The target is a putative tRNA (cytidine(34)-2'-O)-methyltransferase from Verrucomicrobiota, possibly one domain of it: MLHVVLFQPEIAPNTGNVGRMCALTRSRLHLIHPLGFVINDRNLRRAGMDYWRSLDVHEHANWQAFRASSVAPKRLWLFTTKTQRTFWDVRFADEDGLVFGNEGSGAPDWLHDELHDGRVTIPHANPTLRSLNLSTAAGVATYEAFRQLSHPQPPA

The starting design is a 67-residue minibinder: SNDEEFRELLYELVEDAEKAEDDDEMENQFFIIAYLLFRHGDSSAIDKELKDRMIKFMERYLKKKKQ

Modelled complex:
């Protein structure tokens, strides 16, 4: 199982798409407040209420509450453009958390500091793009991590 | 585990993409599927049927976007 962690997401449709992907991949979704929207059917139309009702989703009052929670992953990867380490060059493991900053400002400096050694980037071919859409980044990351879990390295 | 678990997940992804009618949903699934084909299109997990359906979905999205 993988964990997808959205840090203070601002755009409801993006979170809805991430939720749909998490339902499909049977991943746990973590939402770190404050959100830029209210969680309801109207704001999350793309995922639909059927997906959202069956979704393994957890809301946390802040980052510290998330880190202290019994449902939170212990190993975290921060997806960011501020590193050269490509996400397909690392080895994802079961129960890993994939962390994404919000649409407006990404992850704050203190979060980059906390997760510094766990930072990875998704390379993109279009040099005019500064960053991927949140739901695209989360989807690509989760499918790569799940691919790796489906093809584990044999133990020594 | 093995190719079969990942292949099953990819078939579920493609079925979900083929049912998508919302432009933003289709666009999100287009980029995920494009990533999978670009990085892993020759993987044994992506069989001929799955690849053909992925490509057909991507062509449908691109045709719709040009309109």
């Amino acid at each position: 199982m993988l964990h997808v962690v959205l840090f203070q997401p601002e755009i409801a449709p993006n979170t809805g798409n991430v939720g749909r992907m998490c339902a499909l991949t049977r991943s746990r979704l973590h939402l770190i407040h404050p959100l830029g929207f209210v969680i309801n059917d109207r704001n999350l139309r793309r995922a639909g209420m059927d997906y959202w009702r069956s979704l393994d989703v957890h809301e946390h009052a802040n980052w510290q509450a998330f880190r202290a929670s019994s449902v939170a992953p212990k190993r975290l990867w921060l997806f960011t453009t501020k590193t050269q380490r490509t996400f397909w060059d690392v080895r994802f493991a079961d129960e890993d958390g994939l962390v994404f900053g919000n649409e407006g400002s990404g992850a704050p400096d203190w979060l980059h500091d906390e997760l510094h050694d766990g930072r990875v980037t998704i390379p993109h071919a279009n040099p005019t793009l500064r960053s991927l859409n949140l739901s695209t980044a989360a989807g690509v990351a989760t499918y790569e991590a799940f691919r790796q879990l489906s093809h584990p390295q044999p133990p020594a | 585990s093995n190719d079969e678990e990942f292949r099953e997940l990819l078939y579920e992804l493609v079925e979900d993409a083929e049912k998508a009618e919302d432009d933003d949903e289709m666009e999100n699934q287009f980029f995920i599927i494009a990533y999978l084909l670009f990085r892993h299109g020759d993987s044994s997990a992506i069989d001929k049927e799955l690849k053909d359906r992925m490509i057909k979905f991507m062509e449908r999205y691109l045709k719709k976007k040009k309109q």

All structures here are computed, and every verdict on binding is a prediction drawn from them, not a measurement.

The mutant L13V+R39H ranks far worse than the starting design. In the starting binder, L13 on helix 1 rests against target Y143, and R39 on helix 2 lies against target W88. Both replacements shorten the side chain and may leave these aromatic rings out of reach, but the mutant cannot be placed reliably on the target, so its contacts are unknown.

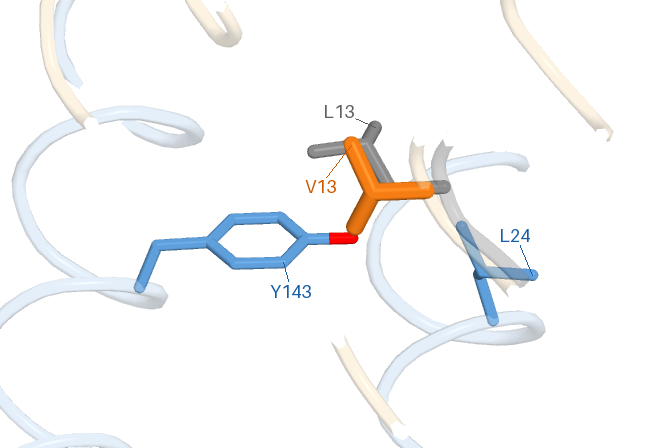
L13V is laid onto the earlier design's pose near L24 and Y143, with the old side chain gray, the new one orange and target residues blue. Throughout, dashed lines are the polar contacts of just the one model drawn; the description keeps to bonds found in a majority of the models.

E25D+H40Y ranks worse. On binder helix 2, D25 keeps the salt bridge to target R20 but loses the packing that the longer glutamate supplied. Y40 still hydrogen-bonds to target E144 and touches R147, but lacks the histidine's hydrogen bond to R147. Binder Y35 also loses contact with E144, suggesting that the bulkier ring disturbs its neighborhood.

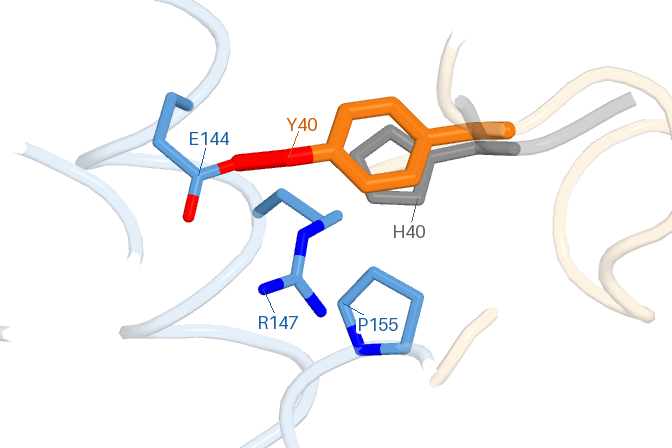
H40Y is shown with target E144, R147 and P155.

L13E+R39Q is predicted to be very harmful, and no dependable binding mode emerges. Glutamate puts a charge where leucine met target Y143, while glutamine removes the long cationic side chain beside target W88. Either change could be responsible.

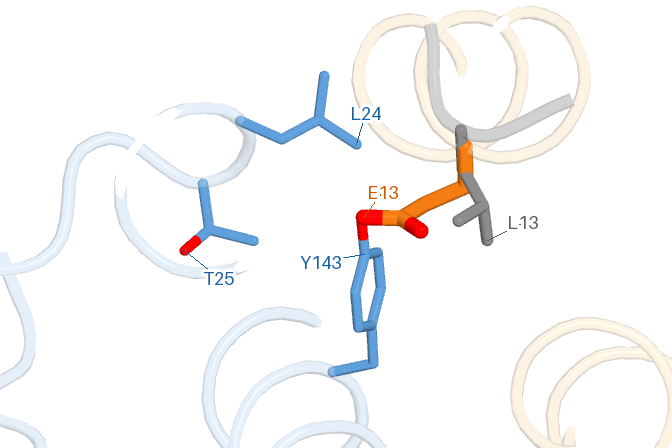
L13E is overlaid on the earlier pose beside target L24, T25 and Y143.

With L10V+L13I, the design ranks far worse and its placement becomes uncertain. Both original leucines contact target Y143 from helix 1. The replacements remain hydrophobic, but their β-branched side chains differ in shape and are less favorable in a helix, so hydrophobicity alone appears insufficient here.

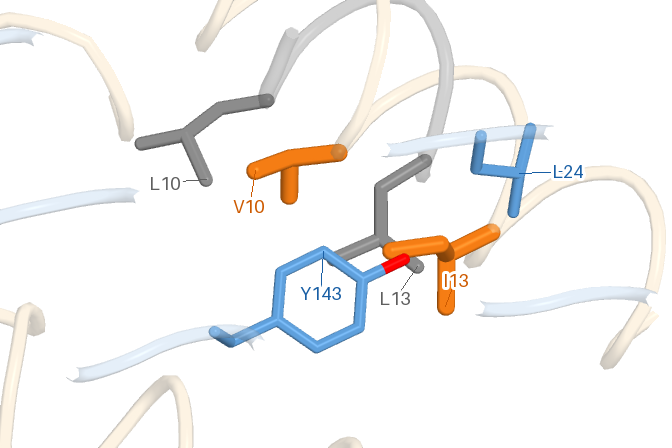
L13I and L10V are shown with target L24 and Y143.

D24N+H40D ranks better and becomes the current lead, carrying both replacements forward. N24 gives up the aspartate's salt bridge and packing with target R46. D40 trades the histidine's hydrogen bonds to target E144 and R147 for a salt bridge to R147, while binder R39 now pairs with E144. Binder F38 gains contact with target W88. Binder D16 settles against target R20 but loses its hydrogen bond to Y51, and binder E25 stops packing against R20. The complementary charge pairs at the end of helix 2 plausibly explain the gain, although neither replacement is tested alone.

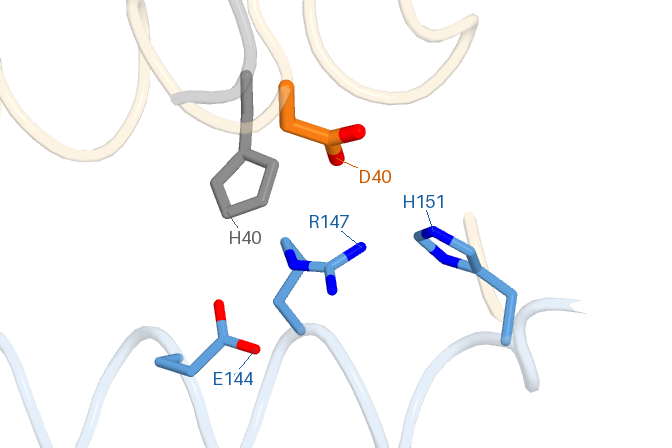
H40D is shown with target E144, R147 and H151.

D16A+Y35M ranks far below the current lead and yields no credible complex. Binder D16 forms a salt bridge with target R20 and touches L24. Binder Y35 sits against target F87, W88, V140 and E144 and hydrogen-bonds to E144. Alanine cannot supply the charge, and methionine has neither the ring nor the hydroxyl.

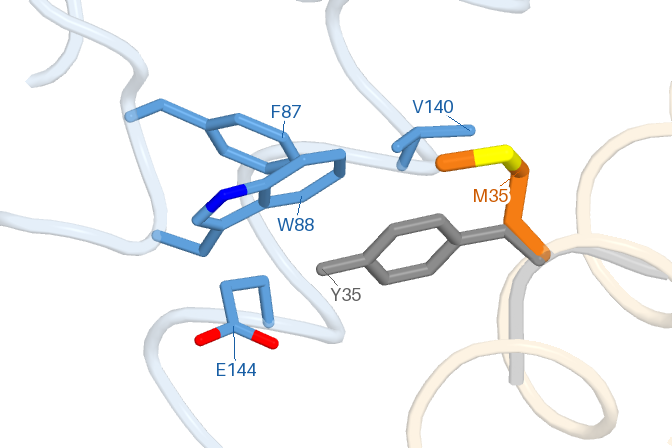
Y35M is overlaid on the earlier pose among target F87, W88, V140 and E144.

For E12S+Y35L, the prediction is strongly harmful, with the binding mode unresolved. Serine cannot reproduce the salt bridge from binder E12 to target R26. Leucine is hydrophobic but shorter than tyrosine, and offers no hydrogen bond to target E144.

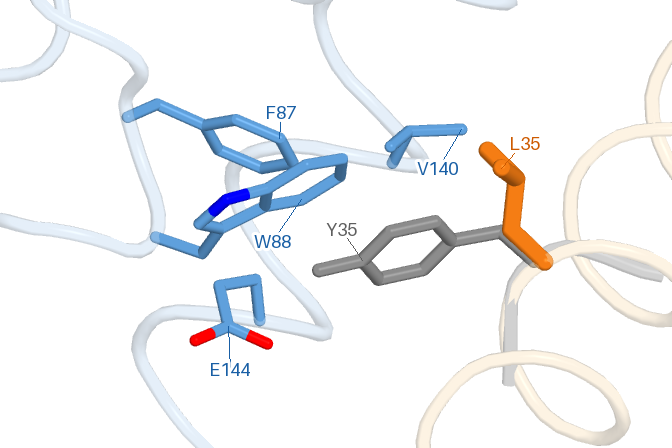
Y35L is overlaid on the earlier pose with target F87, W88, V140 and E144.

D16Q+Y35W ranks worse. W35 retains the tyrosine's partners, including a hydrogen bond to target E144, which fits a site suited to an aromatic donor. Q16 still touches target L24 but loses R20. Elsewhere, binder I32 gains target V140, binder F38 loses target W88, and binder N28 loses its bond to the target T136 backbone. The cost may come from the missing salt bridge, the larger ring or both.

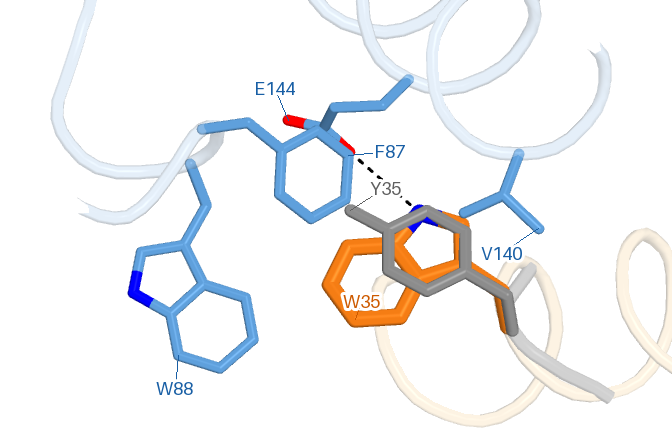
Y35W is shown with target F87, W88, V140 and E144.

F31V+I32M is predicted to be very harmful and leaves the binder without a reliable position. On helix 2, F31 covers target T136, and I32 fits against target G139 and Y143. Valine offers much less surface than phenylalanine, and flexible methionine may fit poorly over the glycine.

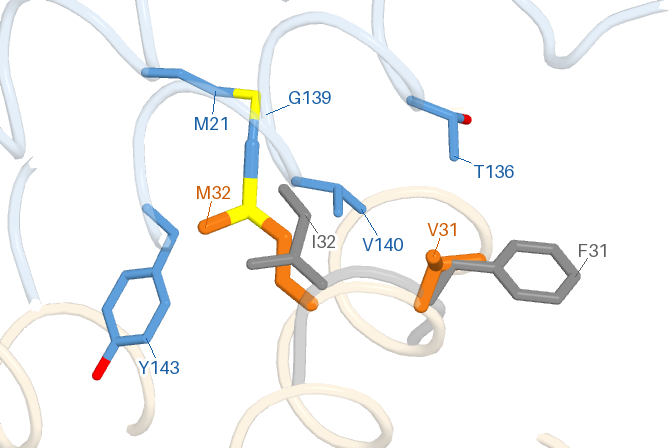
I32M and F31V are shown with target M21, T136, G139, V140 and Y143.

D16G+I32L also ranks far worse, with no trustworthy arrangement of the chains. Glycine removes the charge facing target R20 and tends to destabilize helices. Leucine keeps the size of I32 but moves its branch point, which could spoil the fit at target G139.

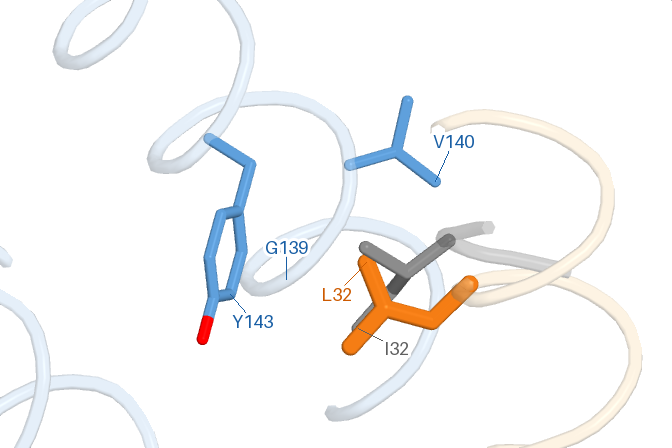
I32L is shown with target G139, V140 and Y143.

N28E+F38R falls far behind the current lead, and its pose is uncertain. Binder N28 hydrogen-bonds to target S135 and T136, including the T136 backbone, and glutamate may be too long for that spot. Arginine puts a charge in place of the F38 ring that contacts target W88.

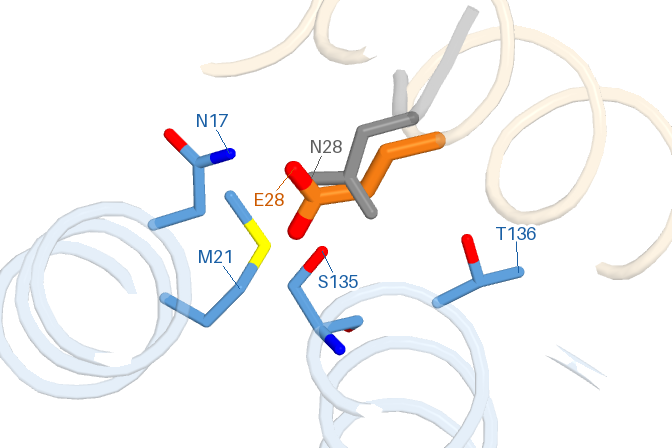
N28E is shown with target N17, M21, S135 and T136.

L10W+D22Q ranks worse. W10 keeps target Y143 and extends to F146 and R147, while binder F6 exchanges its contact with R147 for one with target L149. Position 22, in the binder's loop, makes no lasting target contact before or after. The tryptophan may crowd F6, so wider contact need not mean a better fit.

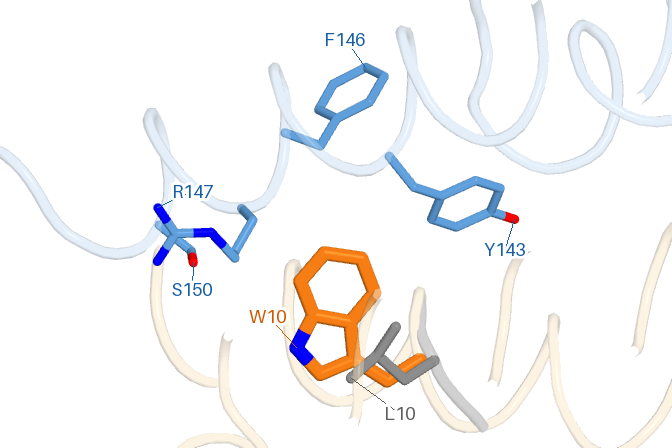
L10W is shown with target Y143, F146, R147 and S150.

F31H+L36M is predicted to be harmless, ranking about level with the current lead, and is not carried forward. H31 still covers target T136, suggesting that a more polar ring can serve there. M36 keeps the leucine's contact with target Y143 and also reaches R147, without an overall gain.

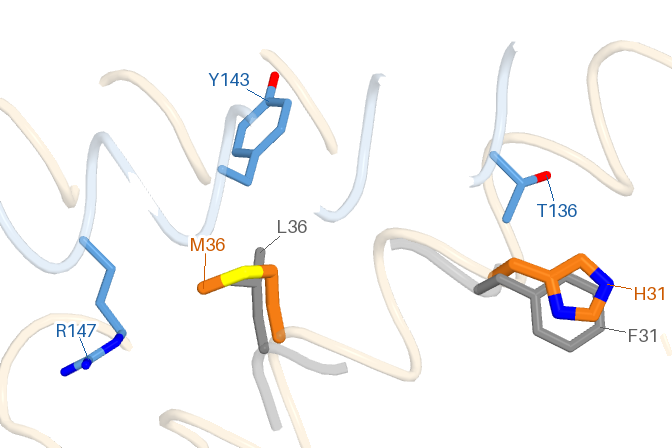
F31H and L36M are shown with target T136, Y143 and R147.

F6N+Y35K ranks far worse, and the binder finds no convincing site. F6 on helix 1 lies against target F146, R147 and S150, a surface that a small amide would cover poorly. K35 could in principle pair with target E144, but has no ring to set against F87 and W88.

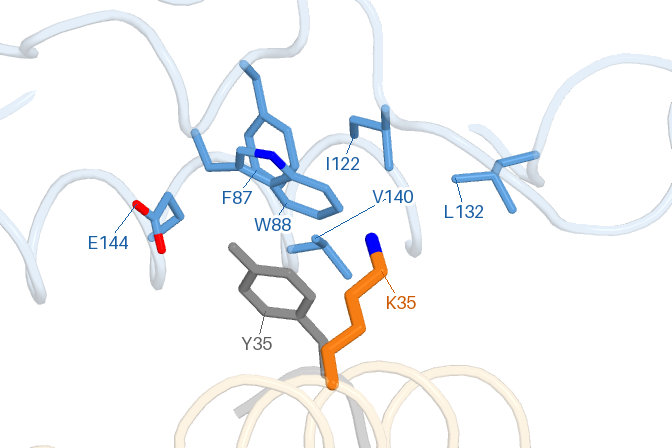
Y35K is overlaid on the earlier pose with target F87, W88, I122, L132, V140 and E144.

N28D+F31W leaves the ranking essentially unchanged, and the current lead stays. D28, close to asparagine in size, preserves the hydrogen bonds to target S135 and T136. W31 maintains the contact with T136, and binder I32 gains target V140. Position 31 thus appears to accept rings of different sizes.

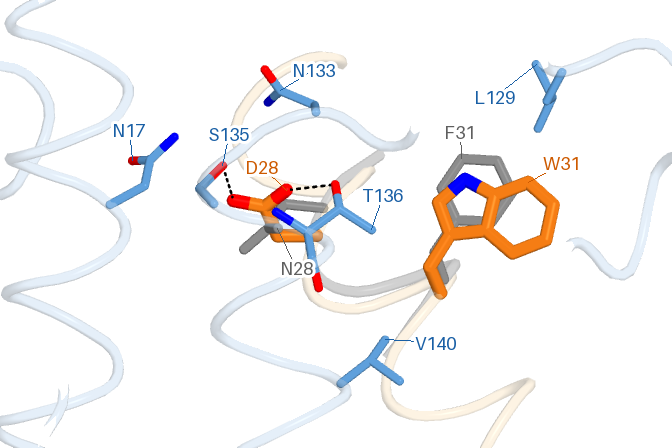
N28D and F31W are shown with target N17, L129, N133, S135, T136 and V140.

D3F+L13Y is predicted to be strongly harmful. F3 loses the aspartate's hydrogen bond to target H151 and only grazes S150 and H151. Y13 still contacts target Y143. Binder D16 and E21 now engage target R46, while binder E25 loses its salt bridge to target R20. The larger residue at 13 may drive this rearrangement, but the contacts do not clearly explain so large a drop.

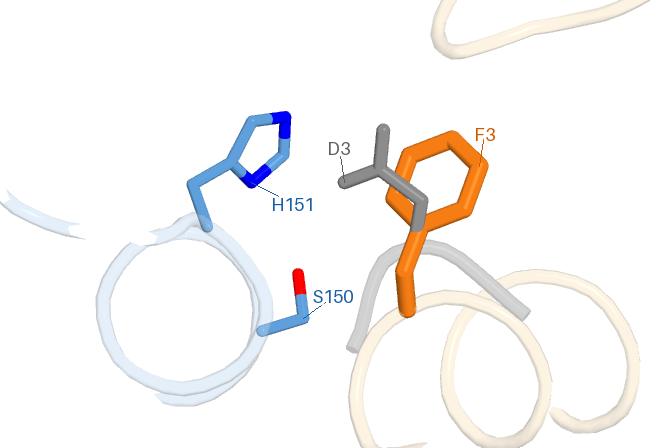
D3F is shown with target S150 and H151.

N28Y+Y35N ranks far worse and gives no dependable model of the complex. It places a bulky ring where a small polar residue met target S135 and T136, and a small polar residue where a ring met target F87 and W88. Crowding at the first site and a gap at the second are both plausible.

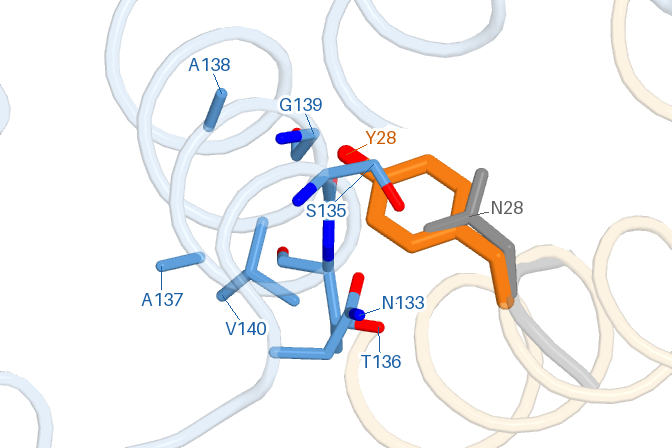
N28Y is overlaid on the earlier pose with target N133 and S135 through V140.

The prediction for Y35F+R39N is very harmful, with the binder's placement in doubt. Phenylalanine keeps the ring but lacks the hydroxyl that bonds to target E144. Asparagine cannot form the R39 salt bridge to E144 and is probably too short to match its contacts with target W88 and R147. Relieving the like-charge proximity of R39 and R147 apparently does not compensate for leaving E144 without these partners.

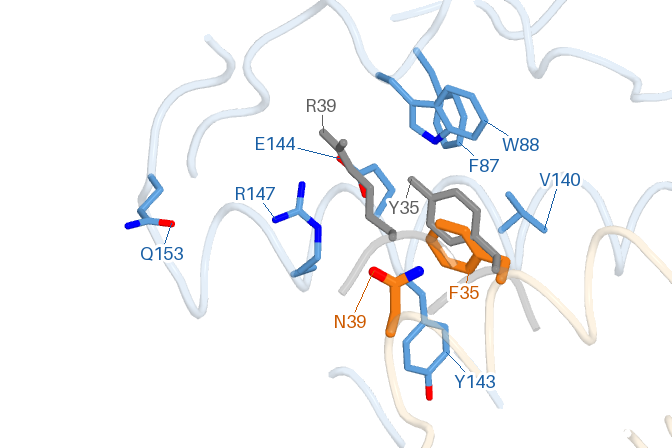
Y35F and R39N are shown with target F87, W88, V140, Y143, E144, R147 and Q153.

D3E+N28T is predicted to be helpful and becomes the current lead. E3 loses the hydrogen bond to target H151 and merely brushes S150. T28 keeps its packing and hydrogen bond with target S135 but drops the bonds to T136. Meanwhile, binder N2 gains a hydrogen bond to the target L149 backbone, and binder E25 again packs against target R20. The replaced residues themselves lose contacts, so any benefit may lie in these indirect adjustments.

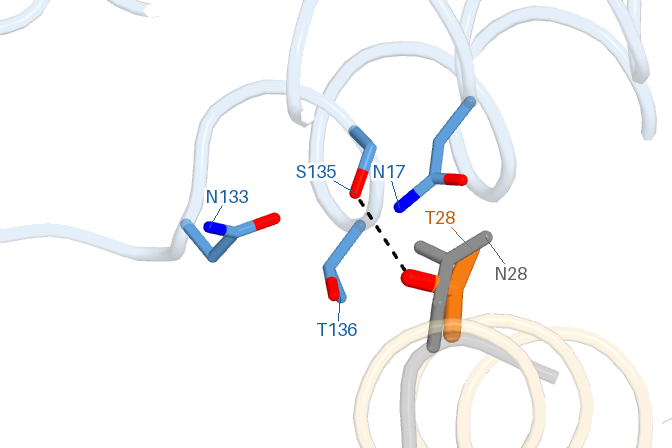
N28T is shown with target N17, N133, S135 and T136.

The best design overall is D3E+D24N+N28T+H40D, which ranks far better than the start and has a confidently predicted interface: SNEEEFRELLYELVEDAEKAEDDNEMETQFFIIAYLLFRDGDSSAIDKELKDRMIKFMERYLKKKKQ

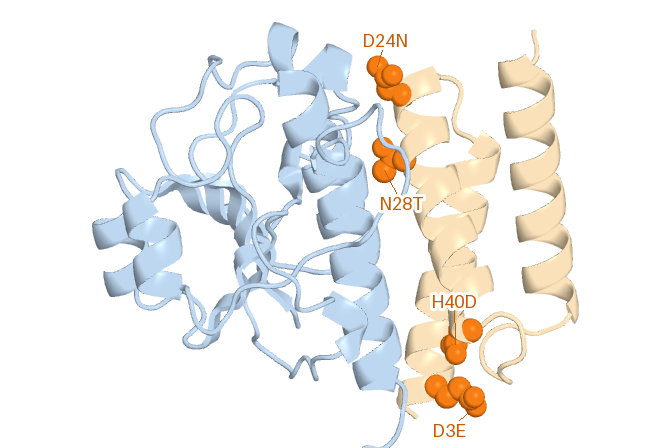
The final complex is shown with the target pale blue, the binder pale orange and the side chains that differ from the start as orange spheres.

The predictions favor a closely fitted hydrophobic center with complementary charges around it, although every mutant pairs its replacements and single-position preferences remain inferences. Binder L10, L13, I32 and L36 surround target Y143, while F6 and L9 cover target F146. Leucine is favored at 10 and 13 and isoleucine at 32, whereas 36 tolerates methionine. Tyrosine is favored at 35, with its ring against target F87, W88 and V140 and its hydroxyl available to E144, and F38 adds contact with W88. Position 31 accepts several rings over target T136, and 28 suits a short polar side chain beside target S135.

Around this center, the predictions favor binder E12 opposite target R26, D16 and E25 opposite R20, R39 opposite E144, and D40 opposite R147. The salt bridge from position 24 to target R46 appears dispensable. They disfavor losing the ring or hydrogen-bond donor at 35, reshaping 10, 13 or 32, placing long or bulky residues at 28, and removing the charges at 12, 16 or 39.